# Design review: an antibody Fv against an AlpA family regulator

The target was an AlpA family phage regulatory protein from Acetobacter.

Target sequence: MLKITPPPPSVGQFLTATEVTQRLKVGKSTLYRKIRNEGFPKPIQMGLRCARWSEEAISNWLEEQKGKVAA

Starting Fv sequence: VH: EVQLVESGGGLVKPGGSLKLSCAASGFTFSRYLMSWVRQTPEKRLEWVATISSNGRETYYPDSVKGRFTISRDNAKNSLYLQMSSLRSEDTAMYYCARLNLKGYFGFEMDYWGQGTSVTVSS VL: EIVLTQSPALMAASPGEKVTITCSVSLSVDSDYFFWYQQKSETSPKPWIYGASNLVSGVPVRFSGSGSGTSYSLTISSMEAEDAATYYCQQLLGLRYTFGGGTKLEIK

Predicted structure:
Amino acid sequence: MLKITPPPPSVGQFLTATEVTQRLKVGKSTLYRKIRNEGFPKPIQMGLRCARWSEEAISNWLEEQKGKVAA
Amino acid sequence: EVQLVESGGGLVKPGGSLKLSCAASGFTFSRYLMSWVRQTPEKRLEWVATISSNGRETYYPDSVKGRFTISRDNAKNSLYLQMSSLRSEDTAMYYCARLNLKGYFGFEMDYWGQGTSVTVSS
Amino acid sequence: EIVLTQSPALMAASPGEKVTITCSVSLSVDSDYFFWYQQKSETSPKPWIYGASNLVSGVPVRFSGSGSGTSYSLTISSMEAEDAATYYCQQLLGLRYTFGGGTKLEIK
């Protein structure tokens, strides 16, 4: 009998807070501090009480941090 | 400089199909979400599609869902809109637009092309 | 479905007049993802204000934006001829964009 391997978890283009904290290797309090103090992207409202971060916005912010050092 | 150049518009009969293209230059196309927006003869602006940077997620309003397909080829710096089952209300100037990712909030359409005209008429 | 209603649809102003354009939203939206665009004759729209109140780089300081929830406005403190254009409000919710119907502003 063939076993159907489940597909790997999709890498969403819109991340939950948990996924963002895992990506940045920080806790949630640090994530929200980065939003307040470091210009880290805010989440987009996806519906009622449903907020997600854009992968593209996060990646752009990370590139901007590198550019600050390069100057 | 950022440039977006649409092409592929024309006259088509109701029920017909047309594929629009948008050539991008002056930025790293593969890092950006892109949208199509149309402007009707009455000058109303209507969002018609958005695609994620890797092409895997697409978003449409109900008015075009199932009839329009947004796609991209990052190797060619190109965005596409395949339109089918065209109706007279699809007559519009079609713009491609880039979604801003910089700063605090982002997501305004920060660069638009000049547009390509689509007329759906018998 | 979210509806944005701009008022007025058409107006004229003399040089130096204060201009206010309004945009009502049928349900409350996040002002951080509320935008204004300027479009002049025969050109594509340009971003003008983002996050309800932040001027896009190069926009003259006589422009301002304000609002939250269901009520937003764009103000020109002193009208200039170059400000004659059509202005569109826009919101983003759930990765869906909606535009207002536009306000055509003419110089008197």
């Amino acid at each position: 009998m063939l076993k159907i391997t489940p597909p790997p978890p999709s890498v969403g283009q819109f991340l939950t807070a948990t996924e963002v904290t895992q990506r940045l290797k920080v806790g949630k309090s640090t994530l929200y501090r980065k939003i307040r103090n470091e210009g880290f992207p805010k989440p987009i409202q996806m519906g009622l009480r449903c907020a997600r971060w854009s992968e593209e916005a996060i990646s752009n912010w990370l590139e901007e941090q590198k550019g600050k050092v390069a100057a | 400089e950022v440039q977006l150049v649409e092409s592929g518009g024309g006259l088509v009969k109701p029920g017909g199909s047309l594929k629009l293209s948008c050539a991008a230059s002056g930025f790293t196309f593969s890092r950006y979400l892109m949208s199509w927006v149309r402007q009707t003869p009455e000058k109303r602006l209507e969002w018609v599609a958005t695609i994620s940077s890797n092409g895997r997620e697409t978003y449409y309003p109900d008015s075009v869902k199932g009839r329009f397909t947004i796609s991209r080829d990052n190797a060619k710096n190109s965005l596409y809109l395949q339109m089918s089952s065209l109706r007279s209300e699809d007559t519009a100037m079609y713009y491609c637009a880039r979604l801003n990712l910089k700063g605090y909030f982002g997501f305004e359409m920060d660069y638009w092309g000049q547009g390509t005209s689509v007329t759906v008429s018998s | 479905e979210i509806v944005l209603t701009q008022s007025p649809a058409l107006m004229a102003a003399s040089p130096g007049e204060k201009v206010t354009i309004t945009c009502s939203v049928s349900l409350s939206v996040d002002s951080d993802y509320f935008f204004w665009y300027q479009q002049k004759s025969e050109t594509s729209p340009k971003p003008w204000i983002y996050g309800a109140s932040n001027l896009v780089s190069g926009v003259p300081v006589r422009f301002s934006g304000s609002g939250s929830g269901t009520s937003y406005s764009l103000t020109i403190s002193s009208m200039e001829a170059e400000d004659a254009a059509t202005y569109y409000c826009q919101q983003l919710l759930g990765l869906r964009y909606t535009f207002g119907g536009g306000t055509k502003l003419e110089i008197k």

All structures and binding outcomes described here were computed, and none was measured.

## Heavy-chain CDR3 and the light-chain loops

The first variant carried heavy-chain Y104H (numbering is sequential along each chain). The tyrosine had only grazed target P41 and K42. The variant was predicted to bind better and became the parent sequence. H104 packed against target I35 and K42, hydrogen-bonded to the F40 backbone, and made a backbone-to-backbone hydrogen bond with K42. Its smaller ring, with nitrogens able to form hydrogen bonds, probably suited the exposed backbone of this target loop.

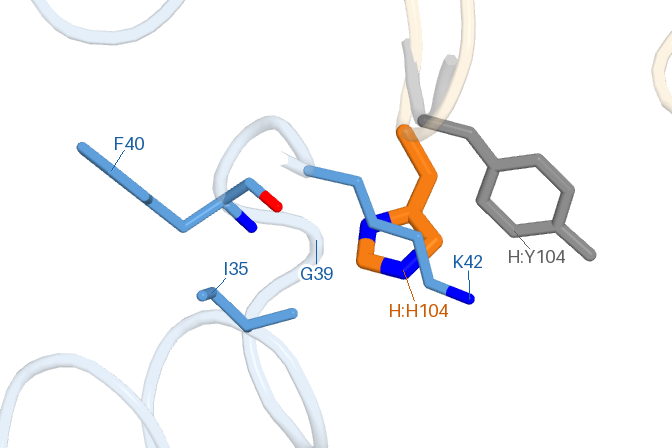
Heavy-chain Y104H, with the old side chain in gray, the new one in orange, and target I35, G39, F40 and K42 in blue. Throughout, dashed lines are the polar contacts of just the one model drawn; some don't hold up in repeat predictions, and the text doesn't count them.

Light-chain D32N/L93H/L95A changed three contact residues: D32 had formed a salt bridge with target K42, L93 had rested on Q45, and L95 on F14 and M46. The variant ranked far worse and was dropped. It could not be placed reliably on the target, so its contacts were unknown. Losing both a charge pair and hydrophobic bulk was a plausible cause, although no single mutation could be blamed.

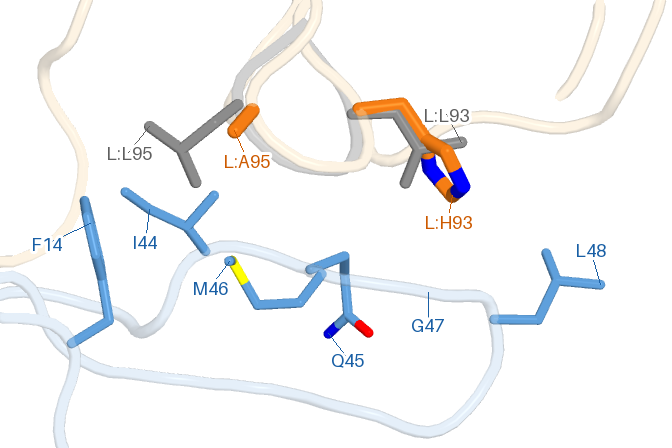
Light-chain L93H/L95A, laid onto the parent sequence's pose, near target F14, I44, Q45 and M46.

Light-chain L95M replaced just the leucine lying against target F14 and M46. The mutation was predicted to be harmless but offered no gain, and it was not kept. Methionine touched the same two residues, suggesting that either hydrophobic side chain could cover this patch. Elsewhere, heavy-chain H104 gained contact with target G39, while heavy-chain S53 lost its hydrogen bond to target Q13.

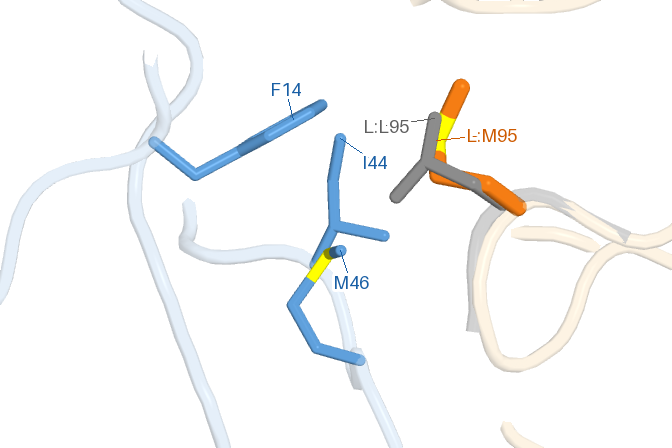
Light-chain L95M beside target F14, I44 and M46.

## Heavy-chain CDR2 and CDR3

In heavy-chain S52T/F105L, the serine had hydrogen-bonded to target Q13 and the phenylalanine had leaned on target K42. Predicted affinity rose, and both mutations entered the parent sequence. T52 packed against Q13, and L105 stayed on K42. Heavy-chain H104 also reached target G39, while heavy-chain R31 lost its packing against target E63. A subtle resettling of the loops may have helped, but the two contributions could not be separated.

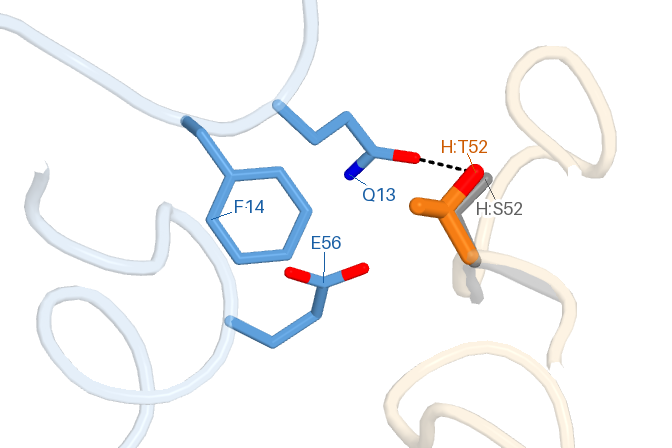
Heavy-chain S52T with target Q13, F14 and E56.

Heavy-chain E57T shortened a residue that had hydrogen-bonded to the backbone of target Q13. The variant ranked about the same, so E57 stayed. Threonine only brushed target G12, and light-chain M95's position, then still leucine, gained contact with target I44. The glutamate's hydrogen bond apparently contributed little in this setting, or its loss was offset.

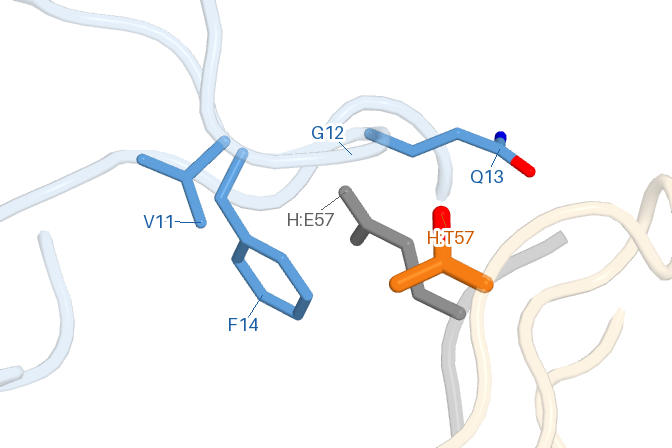
Heavy-chain E57T alongside target V11, G12, Q13 and F14.

Heavy-chain H104Y restored tyrosine where histidine had touched target I35, G39 and K42 and bonded to the F40 and K42 backbones. This was predicted to weaken binding, and H104 was retained. Tyrosine preserved the I35 and K42 interactions but lost the G39 contact and the F40 hydrogen bond. The exchange had now favored histidine in both directions, with the F40 bond a likely reason each time.

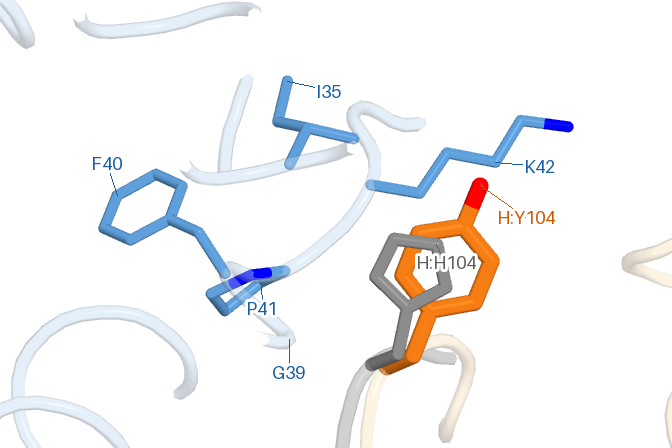
Heavy-chain H104Y among target I35, G39, F40, P41 and K42.

Heavy-chain S53R replaced a serine that had hydrogen-bonded to target Q13 and E56, also engaging E56 through packing and its own backbone. Predicted affinity fell sharply, and the mutation was discarded. No dependable bound structure emerged. Although arginine could in principle pair with E56, it was probably too large for a site where serine made short-range polar contacts.

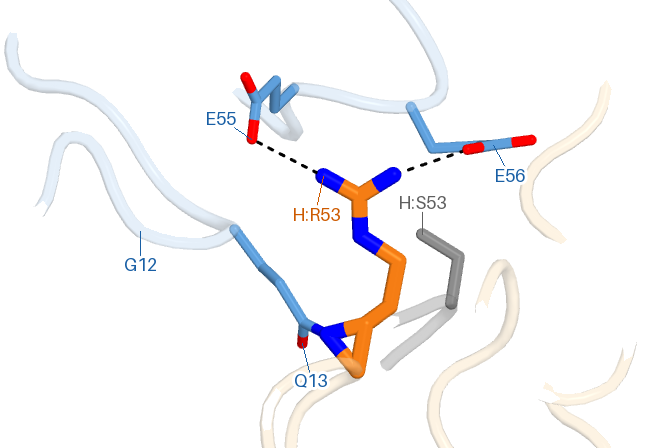
Heavy-chain S53R near target G12, Q13, E55 and E56.

## Around target Q13, F14 and M46

Heavy-chain N54L removed an amide that had both packed against and hydrogen-bonded to target Q13. Predicted affinity was essentially unchanged, and the parent sequence stayed as it was. Leucine made no consistent contact with the target, while light-chain L95 picked up target I44. The asparagine seemed dispensable, perhaps because neighboring CDR2 residues also held Q13.

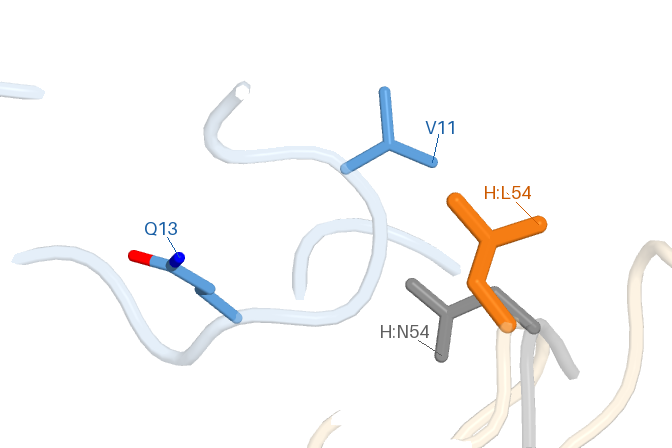
Heavy-chain N54L next to target V11 and Q13.

The next variant combined heavy-chain N54L with light-chain L93Q/L95M. In the parent sequence, N54 had bonded to target Q13, L93 had touched Q45, and L95 had covered F14 and M46. The combination ranked better and was carried forward. L54 now packed against Q13 and hydrogen-bonded to it through the backbone, Q93 had no stable partner, and M95 spanned target F14, I44 and M46. Heavy-chain L33 and R56 gained packing against target F14 and Q13, respectively, and heavy-chain E57 bonded to the F14 backbone.

N54L and L95M had each been neutral alone, the latter in an earlier parent sequence. The gain could therefore have come from L93Q, which was never tried separately, or from the mutations acting together.

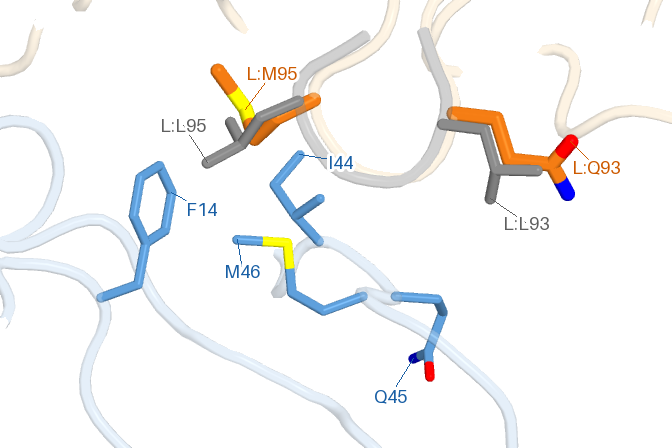
Light-chain L93Q/L95M with target F14, I44, Q45 and M46.

Heavy-chain T52I altered a threonine that by then hydrogen-bonded to target Q13 and lay against Q13 and F14. The variant was predicted to bind far worse and was set aside. Isoleucine touched target G12, Q13 and F14, but the hydrogen bonds to Q13 from heavy-chain positions 52, 53 and 54 all disappeared. Replacing the hydroxyl with nonpolar bulk probably disrupted a polar network that extra packing could not replace.

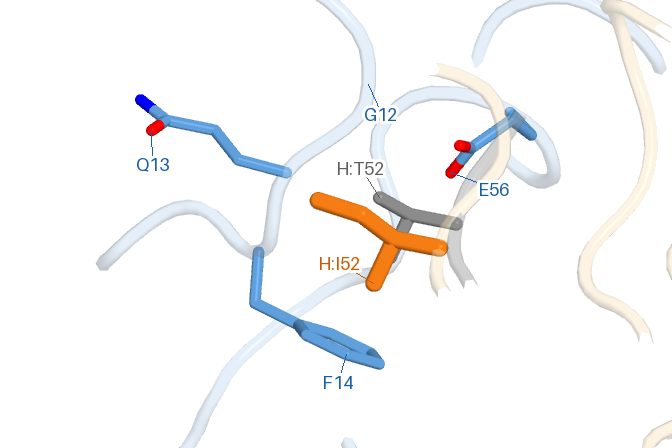
Heavy-chain T52I beside target G12, Q13, F14 and E56.

## The target's E56 helix and I44 strand

Heavy-chain L101G was paired with light-chain Y33F/G94A. L101 had packed against target E56 and N60, with a backbone hydrogen bond to N60. Y33 had touched target K42 and I44 and bonded to the K42 backbone, and G94 had paired backbone to backbone with target Q45. Together the mutations were predicted to be harmful, and none was kept.

G101 retained only the N60 bond and F33 only the I44 contact, while A94 kept its Q45 bond and added target M46. Light-chain D30 lost a salt bridge to target K42. Reduced packing on the helix or a looser hold on K42 might have been responsible.

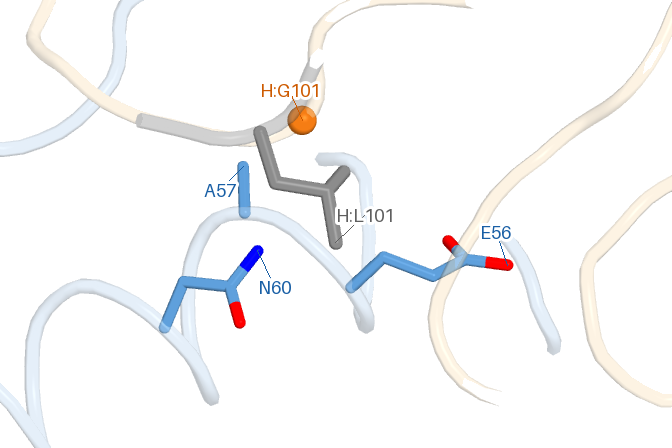
Heavy-chain L101G facing target E56, A57 and N60.

Heavy-chain L101V changed the same leucine, with its contacts to target E56 and N60, on its own. The mutation was predicted to strengthen binding and joined the parent sequence. Valine stayed against E56 but no longer engaged N60, and light-chain M95 lost contact with target I44. These losses did not explain the improvement, though the compact, beta-branched side chain may have favored a suitable loop shape.

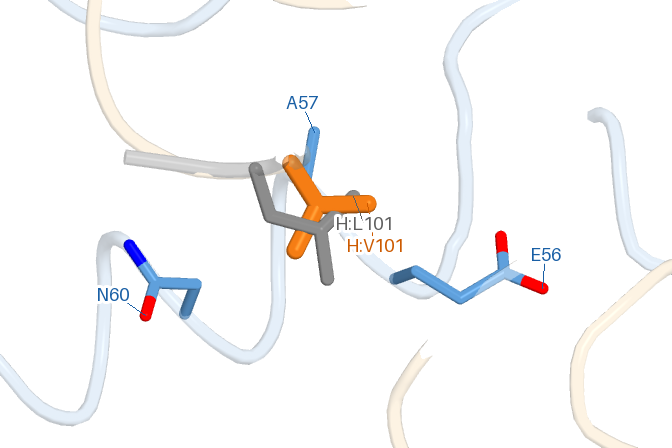
Heavy-chain L101V facing target E56, A57 and N60.

Heavy-chain F107S and light-chain Y33P together removed two aromatic rings from target I44, with F107 having also touched target S54. This variant ranked far worse and was not adopted. Its bound position was too uncertain to assign contacts. Uncovering the hydrophobic I44 was a likely cost, and proline may also have distorted light-chain CDR1, but the effects were not isolated.

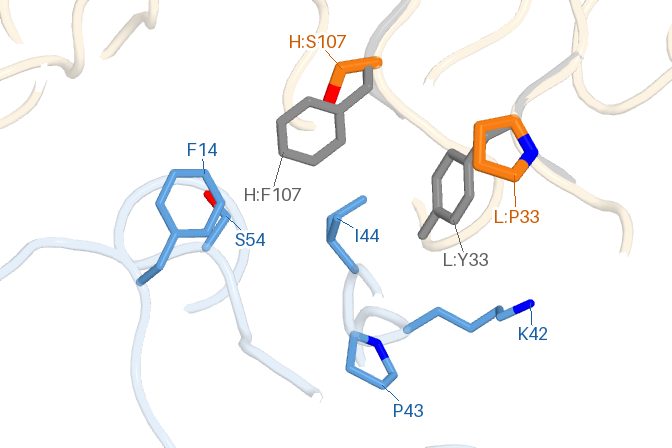
Heavy-chain F107S and light-chain Y33P, laid onto the parent sequence's pose, with target F14, K42, P43, I44 and S54.

Light-chain Y33R exchanged only the tyrosine resting on target I44. The variant was predicted to bind about as well, so Y33 remained. Arginine preserved the I44 packing and hydrogen-bonded to the backbones of target K42 and P43. However, K42 lost its salt bridge with light-chain D30 and its packing with light-chain D32, and heavy-chain E57 lost its bond to target F14. The gains and losses may have cancelled.

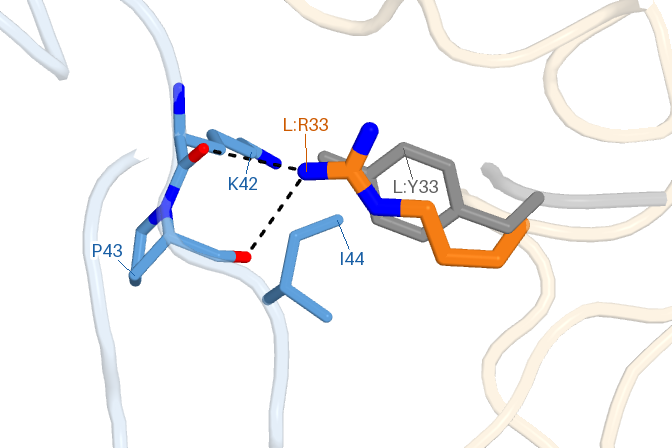
Light-chain Y33R alongside target K42, P43 and I44.

## Heavy-chain CDR1

Heavy-chain L33N put a polar amide in place of a leucine that had contacted target F14 and E56. It was predicted to be very harmful and was rejected. No reliable complex was obtained from which to read new contacts. Asparagine is close to leucine in size, so the likely problem was the loss of nonpolar surface beside the F14 ring.

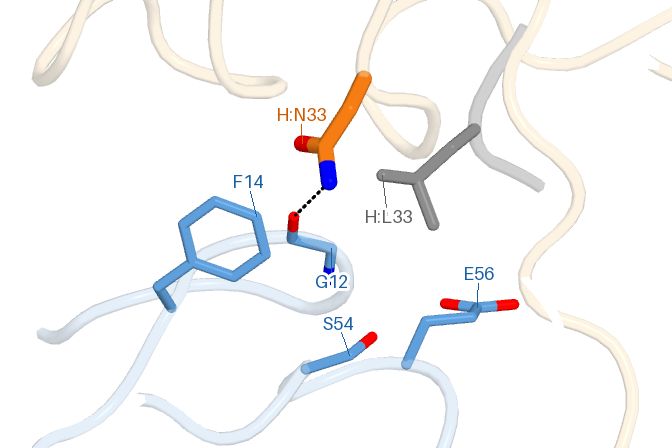
Heavy-chain L33N near target G12, F14, S54 and E56.

## The interface as a whole

The best design carried heavy-chain S52T/N54L/L101V/Y104H/F105L and light-chain L93Q/L95M. It was predicted to bind far better than the starting Fv, and its interface was modelled with confidence.

Final Fv sequence: VH: EVQLVESGGGLVKPGGSLKLSCAASGFTFSRYLMSWVRQTPEKRLEWVATITSLGRETYYPDSVKGRFTISRDNAKNSLYLQMSSLRSEDTAMYYCARLNVKGHLGFEMDYWGQGTSVTVSS VL: EIVLTQSPALMAASPGEKVTITCSVSLSVDSDYFFWYQQKSETSPKPWIYGASNLVSGVPVRFSGSGSGTSYSLTISSMEAEDAATYYCQQLQGMRYTFGGGTKLEIK

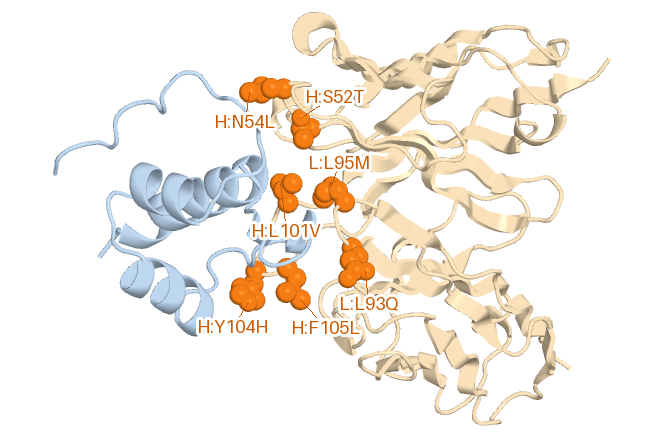
The final complex, with the target in pale blue, the Fv in pale orange, and side chains that differ from the start as orange spheres.

The predictions favored close polar contacts with two target loops. At target Q13, that meant small hydroxyl-bearing residues at heavy-chain 52 and 53, while heavy-chain 54 and 57 were more permissive. Along target G39 to K42, histidine was preferred to tyrosine at heavy-chain 104, and the acidic light-chain D30 and D32 paired with K42 in the best model.

On target F14, I44 and M46, the predictions favored hydrophobic cover: leucine at heavy-chain 33, leucine or methionine at light-chain 95, and probably phenylalanine at heavy-chain 107. Either tyrosine or arginine served at light-chain 33, and valine was preferred to leucine at heavy-chain 101, against target E56.

The clearest changes to avoid, by prediction, were isoleucine at heavy-chain 52, arginine at heavy-chain 53 and asparagine at heavy-chain 33. Combinations that stripped hydrophobic cover or loosened the hold on target K42 were also disfavored, although the cost of each individual mutation remained unknown.